Reading a nanobody interface on ribosomal protein bS6

The target is small ribosomal subunit protein bS6: MTVDYEVTYILRPNLEETEVEERANVIAESLKADGGEVQNVEKLGKKRLAYEIADLREGFYVVMSFRAEAHAAKELERHLGLDDDVIRALLIKLDKRALAAAAAGPPPAPVAPNTPYAH

The starting binder is a nanobody: QVQLQESGGGLVQAGGSLRLSCTTSGFTTDKYLYSWFRQAPGEEREFVGRINDVTGLTRYADSVKGRFTISRDNAKNTFYLQMNSLKTEDTAVYYCAALESLGDGPYWGQGTQVTVSS

This is the structural model for those sequences.
Amino acid sequence: MTVDYEVTYILRPNLEETEVEERANVIAESLKADGGEVQNVEKLGKKRLAYEIADLREGFYVVMSFRAEAHAAKELERHLGLDDDVIRALLIKLDKRALAAAAAGPPPAPVAPNTPYAH
Amino acid sequence: QVQLQESGGGLVQAGGSLRLSCTTSGFTTDKYLYSWFRQAPGEEREFVGRINDVTGLTRYADSVKGRFTISRDNAKNTFYLQMNSLKTEDTAVYYCAALESLGDGPYWGQGTQVTVSS
């Protein structure tokens, strides 16, 4: 079953523009090789975004939307975490219910089966 | 388990400002997308805005763009909604929400009432 995803990732700020293009292409092709379908790649350029706190995140910002099975999305997350050129990434499953919730009201709170336990 | 609690709601005159807080606890990861929603009586819940906690990227509904700002204070496990130039149509219960990367969700707060009087 395929689901829509959005990944936002930041490439290190000292890359050249051609290197940014190459890295974005490699990341997109890696997802395709795992069976994903790239829907859009938005390159936002070099940014220095700041929270209200002193936590600056400078780099080349890329937003890729795609459709994939869960295993391909999980592989992408793993690959981005190991990529030396990616300094930050957040991969979000686009829950159509959450995106539409502004119009429909909250879903029931998910029952998280994640009770901590000792091993 | 992730828990969220809104605060800072109240009564304010049109044209005024108010800052809402959402305090978070129970993190299993530090990878969340934080959002604000609102719901007026008899209406459906409406998206207000979001912040990507990992990248800092924000997005807003057109109805609030330029007036509302979302920010984050990691030291207090809190994110904020700064509401400026308030209008009577901004009257609603405001909810904060968190969506975990590849996890279940969203997780919702209980809501805080904002009333804008003319």

Residues are numbered sequentially along each chain, not by an antibody scheme. Every structure and binding verdict here comes from computation, not experiment.

The site centres on the target's strands, where Ile10, Leu44, Tyr61, Leu90 and Ile92 offer nonpolar surface beside the acidic Glu6 and Glu42. The binder's CDR2 loop covers much of this face, CDR1 meets target Ile92, and CDR3 lies along target residues 90 to 92. Each variant makes its swaps in the incumbent, the best binder so far.

What happens with Tyr32→Val/Val54→Tyr?

Prediction: The variant scores above the start and becomes the incumbent. Binder position 32 only grazes target Leu90 either way. Tyr54 keeps valine's contacts with target Arg57, Arg88 and Leu90, adding Ala89 and a backbone hydrogen bond to Arg88. Fuller coverage may help, but the pose moves and neither swap is tested alone.

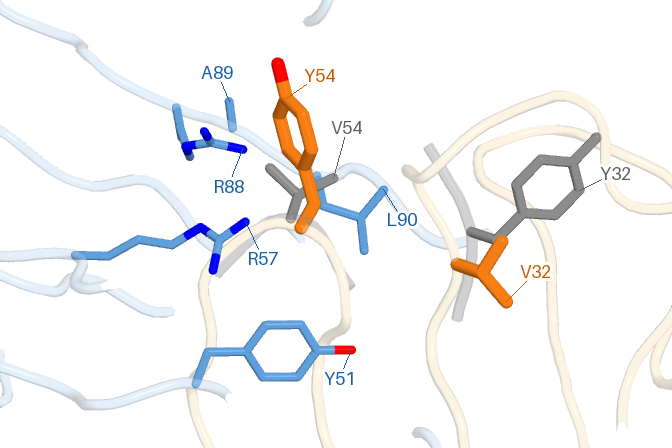
Val54→Tyr/Tyr32→Val is shown near target Arg57, Arg88, Ala89 and Leu90, with old side chains gray, new ones orange and target residues blue. In every panel, a dashed line is a polar contact in that particular model; the text follows the consensus of the predictions, so the two can differ.

How does Tyr54→Ala/Thr55→Val fare?

Prediction: It is far inferior by the score. In the incumbent, Thr55 rests against target Thr8 and Ile10 and makes a backbone hydrogen bond to Tyr61. The swaps remove its hydroxyl and the neighbouring ring, but no reliable pose emerges to show which loss matters.

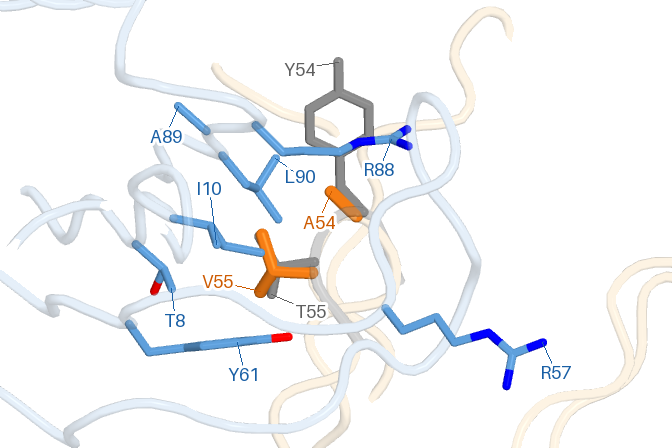
Tyr54→Ala/Thr55→Val is shown with target Thr8, Ile10, Tyr61 and Arg88.

What about Tyr54→Pro on its own?

Prediction: The swap is tolerated, scoring about level, and the incumbent stays. Proline keeps the contact with target Leu90 but gives up Arg57, Arg88 and Ala89 as the binder shifts. Tyrosine's extra contacts therefore seem dispensable, at least when proline takes its place.

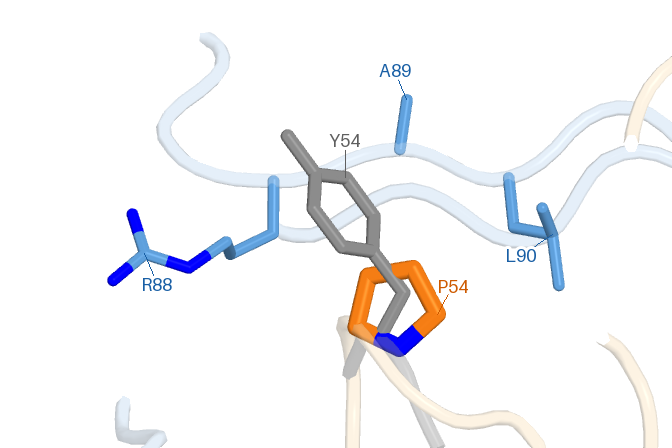
Tyr54→Pro appears beside target Arg88, Ala89 and Leu90.

What does Leu57→Ile do in CDR2?

Prediction: It scores far below the incumbent. Binder Leu57 nestles against target Leu44, Lys47 and Tyr61, whereas the isoleucine variant cannot be placed with confidence. The two side chains are alike in size and greasiness, but isoleucine branches closer to the backbone, suggesting that shape matters here.

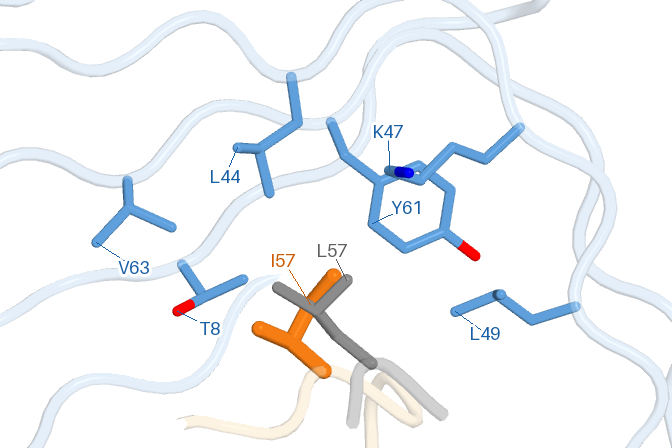
Leu57→Ile is drawn among target Leu44, Lys47, Tyr61 and Val63.

Where does Tyr54→Ile/Pro106→Tyr land?

Prediction: This pair is inferior by the score. It removes the ring lying over target residues 88 to 90 and enlarges a CDR3 residue that only brushes target Ala98. The resulting pose is too uncertain to explain the drop.

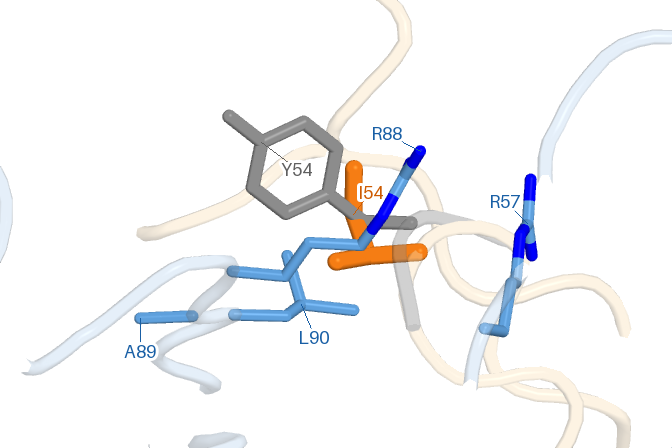
Tyr54→Ile is shown with target Arg57, Arg88, Ala89 and Leu90.

What follows from Thr55→Ile/Leu102→Tyr?

Prediction: The swaps are expected to be highly damaging. Binder Leu102 sits against target Tyr5, Glu77 and Leu91, pairing its backbone with that of Leu91, while binder Thr55 meets target Thr8 and Ile10. Both replacements are larger, so crowding is plausible, though there is no dependable pose to confirm it.

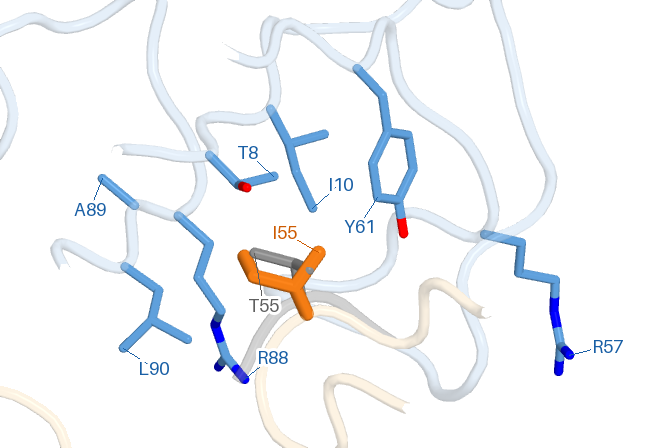
Thr55→Ile appears near target Thr8, Ile10 and Tyr61.

How does Asp53→Ile compare?

Prediction: It scores about the same and is not kept. Binder Asp53 both touches and hydrogen-bonds to target Tyr51, which isoleucine scarcely reaches. The shifted pose also separates binder Leu102 from target Glu77. Neither interaction appears essential.

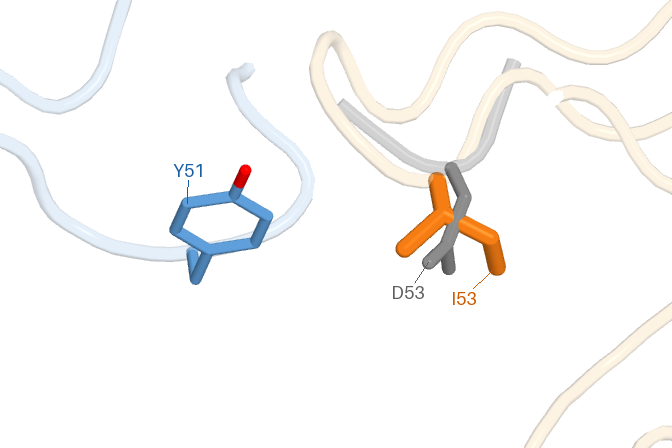
Asp53→Ile is drawn beside target Tyr51.

What comes of Lys31→Trp/Gly56→Trp?

Prediction: The variant falls far below the incumbent. Binder Lys31 leans on target Leu90, and binder Gly56 lies just within reach of target Leu49, Tyr51 and Arg57. Two bulky rings may be hard to accommodate, but without a trustworthy pose neither can be singled out.

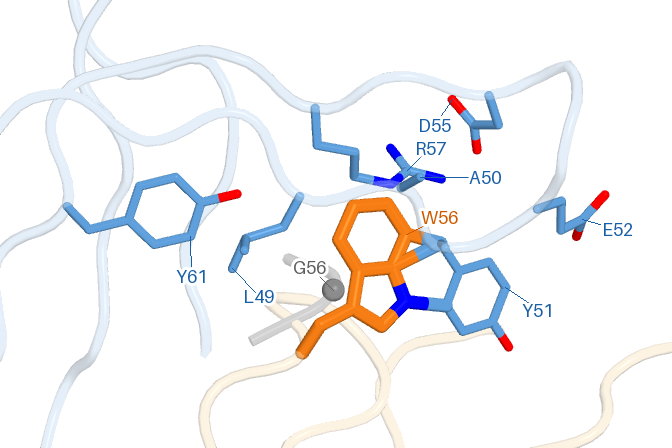
Gly56→Trp is shown with target Leu49, Tyr51, Arg57 and Tyr61.

And Leu33→Lys/Arg59→Glu?

Prediction: The pair is damaging by the score. Binder Leu33 covers target Ile92, and binder Arg59 forms a salt bridge with target Glu42. The variant has no convincing pose, perhaps because it puts a charge on a nonpolar contact and sets one acid opposite another.

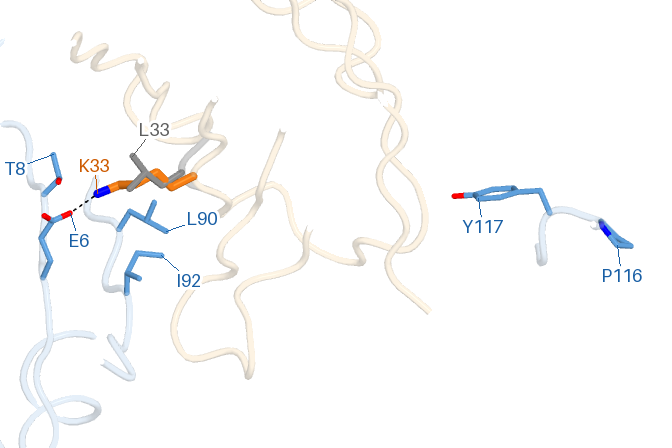
Leu33→Lys appears with target Glu6, Thr8, Leu90 and Ile92.

What is the effect of Leu57→Asp?

Prediction: It scores below the incumbent. A short, charged side chain is presumably a poor substitute for leucine against target Leu44, Lys47 and Tyr61, since burying it means stripping away water. Where this variant would sit remains unresolved.

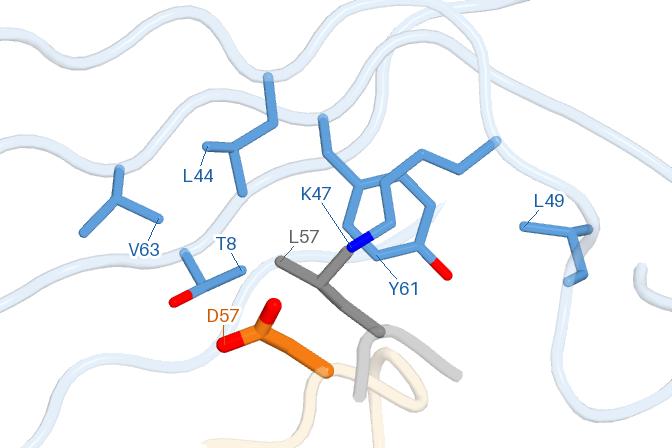
Leu57→Asp is drawn among target Leu44, Lys47, Tyr61 and Val63.

How does Ser35→Phe/Asn52→Asp turn out?

Prediction: It is superior by the score, and both swaps join the incumbent. Binder position 35 has no lasting target contact before or after, and position 52 touches target Leu90 in both forms. The pose adjusts, but the contacts do not explain the gain.

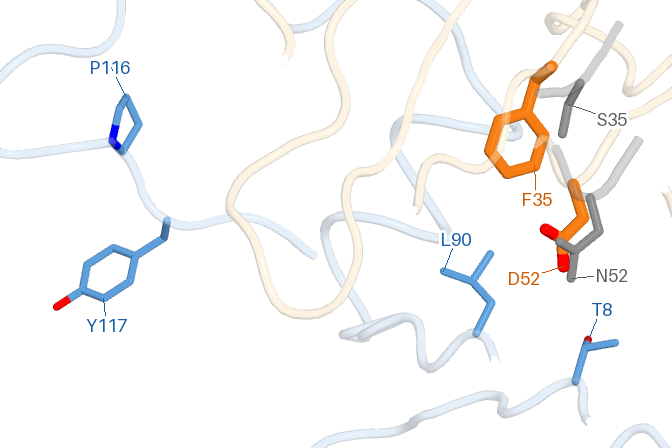
Ser35→Phe/Asn52→Asp is shown with target Thr8, Leu90, Pro116 and Tyr117.

What happens with Leu57→Asn/Pro106→Ala?

Prediction: The pair is expected to be strongly damaging. Asn57 retains target Tyr61 but loses Leu44 and Lys47, and Ala106 gives up proline's contact with target Ala98. A new salt bridge between binder Asp104 and target Lys93 apparently cannot make up for the lost packing.

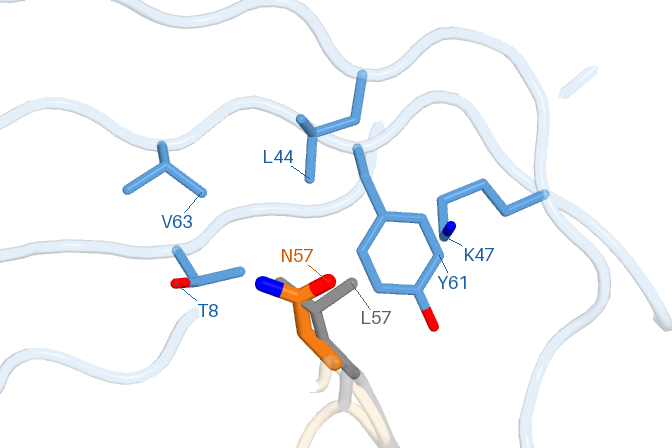
Leu57→Asn appears among target Leu44, Lys47 and Tyr61.

Where does Tyr54→Phe/Arg59→Thr stand?

Prediction: It scores below the incumbent. Phe54 reproduces tyrosine's contacts, whereas Thr59 loses the salt bridge to target Glu42, making it the likelier cause, though not an isolated one. In the shifted pose, CDR3 also loses its contact with target Ile92 and its backbone pairing with Leu91.

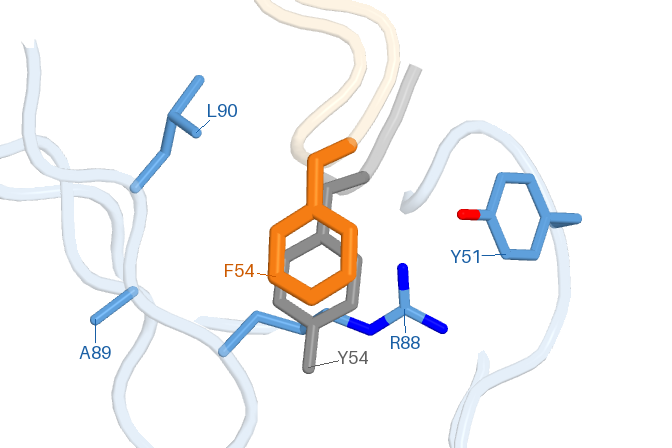
Tyr54→Phe is drawn with target Tyr51, Arg88, Ala89 and Leu90.

What about Leu57→Val/Glu100→Gln?

Prediction: This variant is far inferior by the score. Binder Glu100 only skims target Ile92, so suspicion falls on replacing Leu57 with a shorter residue that branches early, like isoleucine. No reliable pose is available to check this.

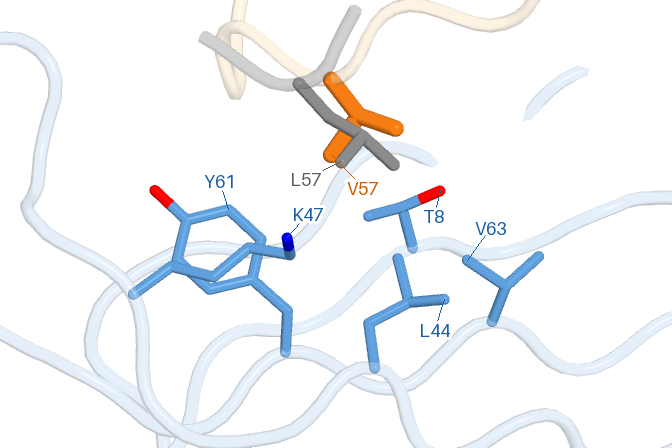
Leu57→Val is shown among target Leu44, Lys47 and Tyr61.

What does Thr58→Ile do?

Prediction: The swap is advantageous by the score and is carried forward. Neither residue at this CDR2 position holds a steady contact with the target. The pose moves, however, and binder Asp104 gains a salt bridge to target Lys93, so the benefit may come indirectly from how the binder is seated.

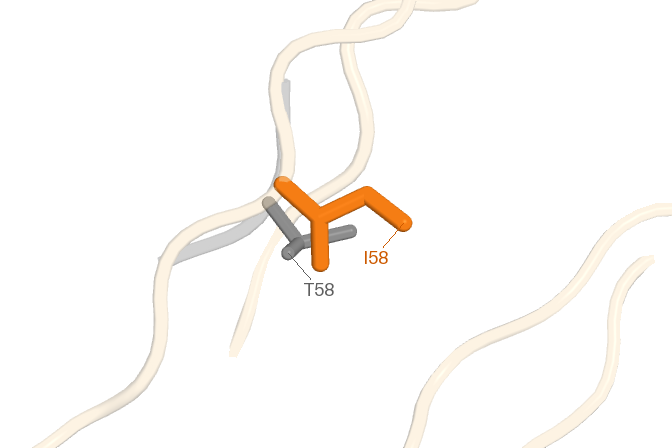
Thr58→Ile is shown with no target residue near enough to draw.

How does Lys31→Trp fare alone?

Prediction: It scores far below the incumbent. Lysine touches only target Leu90, while tryptophan also reaches Thr8, Ile10, Arg88 and Ala89. Other contacts form too, including a salt bridge from binder Asp30 to target Arg88. Yet binder Asp52 leaves target Leu90, and binder Tyr54 loses target Ala89 and its hydrogen bond to Arg88. The ring seems to compete with CDR2 for the same surface, so extra contacts need not mean a better fit.

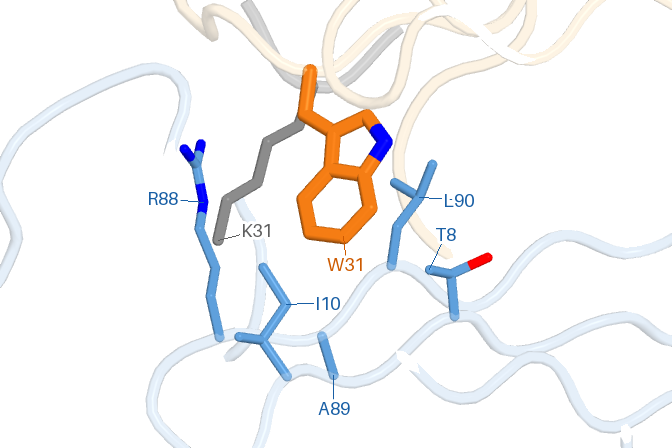
Lys31→Trp is shown near target Thr8, Ile10, Arg88, Ala89 and Leu90, with the old binder laid onto the new pose.

What follows from Tyr54→Ser/Asp104→Gly?

Prediction: The pair is expected to be severely damaging. Ser54 keeps the backbone hydrogen bond to target Arg88 but not the packing across residues 88 to 90, and Gly104 cannot bridge to target Lys93. Since proline is tolerated at 54, the lost charge or a looser CDR3 may contribute, but the swaps cannot be separated.

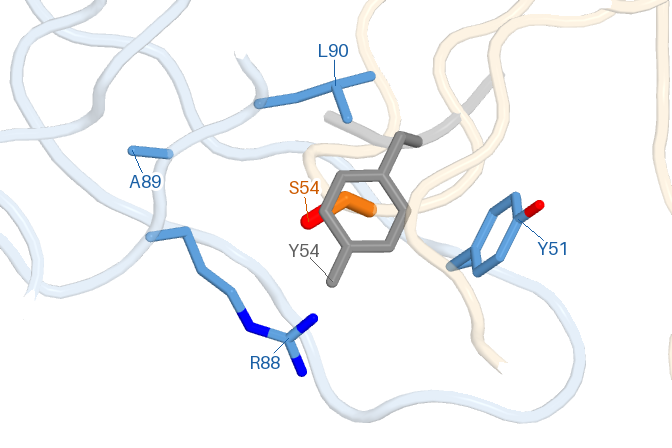
Tyr54→Ser appears with target Tyr51, Arg88, Ala89 and Leu90.

And Val32→Ile/Leu57→Ile?

Prediction: The result is far inferior by the score. Binder position 32 still just grazes target Leu90, while Ile57 keeps target Leu44 and Tyr61 but misses Lys47. The binder shifts, losing contacts with target Lys93 and Leu99. This agrees with the earlier result for Leu57→Ile alone.

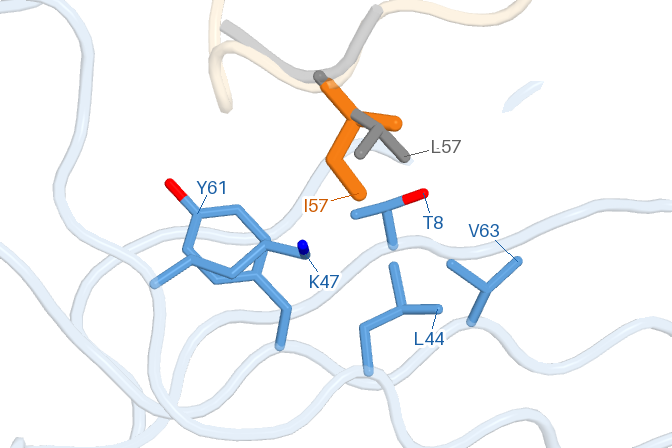
Leu57→Ile is drawn with target Leu44, Lys47 and Tyr61.

How does Gly56→Leu compare?

Prediction: It is tolerated, scoring about level, and the incumbent stays. Leucine settles against target Ala50, Tyr51 and Ile53, a loop that glycine hardly touches. There is evidently room for a side chain, though the contacts do not show why filling it brings no gain.

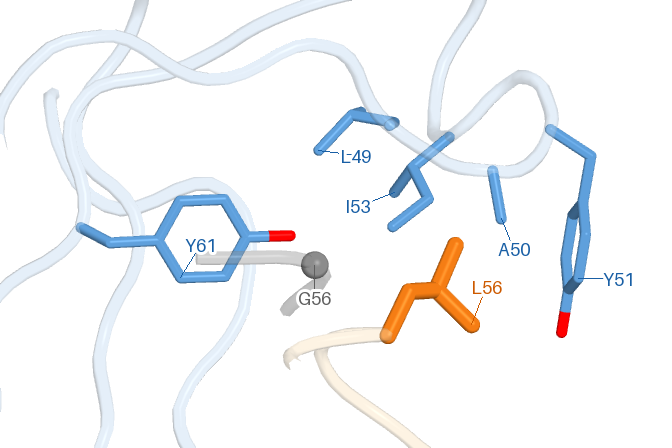
Gly56→Leu appears beside target Ala50, Tyr51, Ile53 and Tyr61.

The best design carries Tyr32→Val/Ser35→Phe/Asn52→Asp/Val54→Tyr/Thr58→Ile. It scores far above the start, and its interface is predicted with confidence.

Its sequence is: QVQLQESGGGLVQAGGSLRLSCTTSGFTTDKVLYFWFRQAPGEEREFVGRIDDYTGLIRYADSVKGRFTISRDNAKNTFYLQMNSLKTEDTAVYYCAALESLGDGPYWGQGTQVTVSS

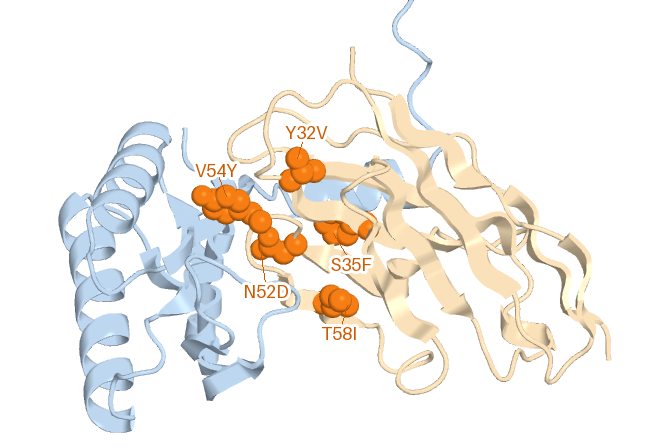
The final complex is shown with the target pale blue, the binder pale orange and side chains that differ from the start as orange spheres.

What, then, does this target want? The predictions most clearly favor leucine at binder position 57, against target Leu44, Lys47 and Tyr61. Every variant replacing it scores lower, whether the substitute is polar or hydrophobic. They also favor keeping complementary charges, with binder Arg59 facing target Glu42 and binder Asp104 facing target Lys93, although that evidence comes from paired swaps. Binder Arg50 bridges to target Glu6 but is untested.

On the target's strands, the favored binder keeps a small Thr55 and nonpolar Leu33 and Leu102, each likewise changed only in pairs. Its Tyr54 covers target residues 88 to 90, though proline does about as well. Binder positions 53 and 56 each accept an aliphatic residue without benefit, while Ile58 shows that a residue with no steady target contact can improve predicted binding.

The predictions argue against reshaping binder Leu57, removing the salt bridges, or placing tryptophan at position 31, where new contacts come at the expense of those CDR2 already makes.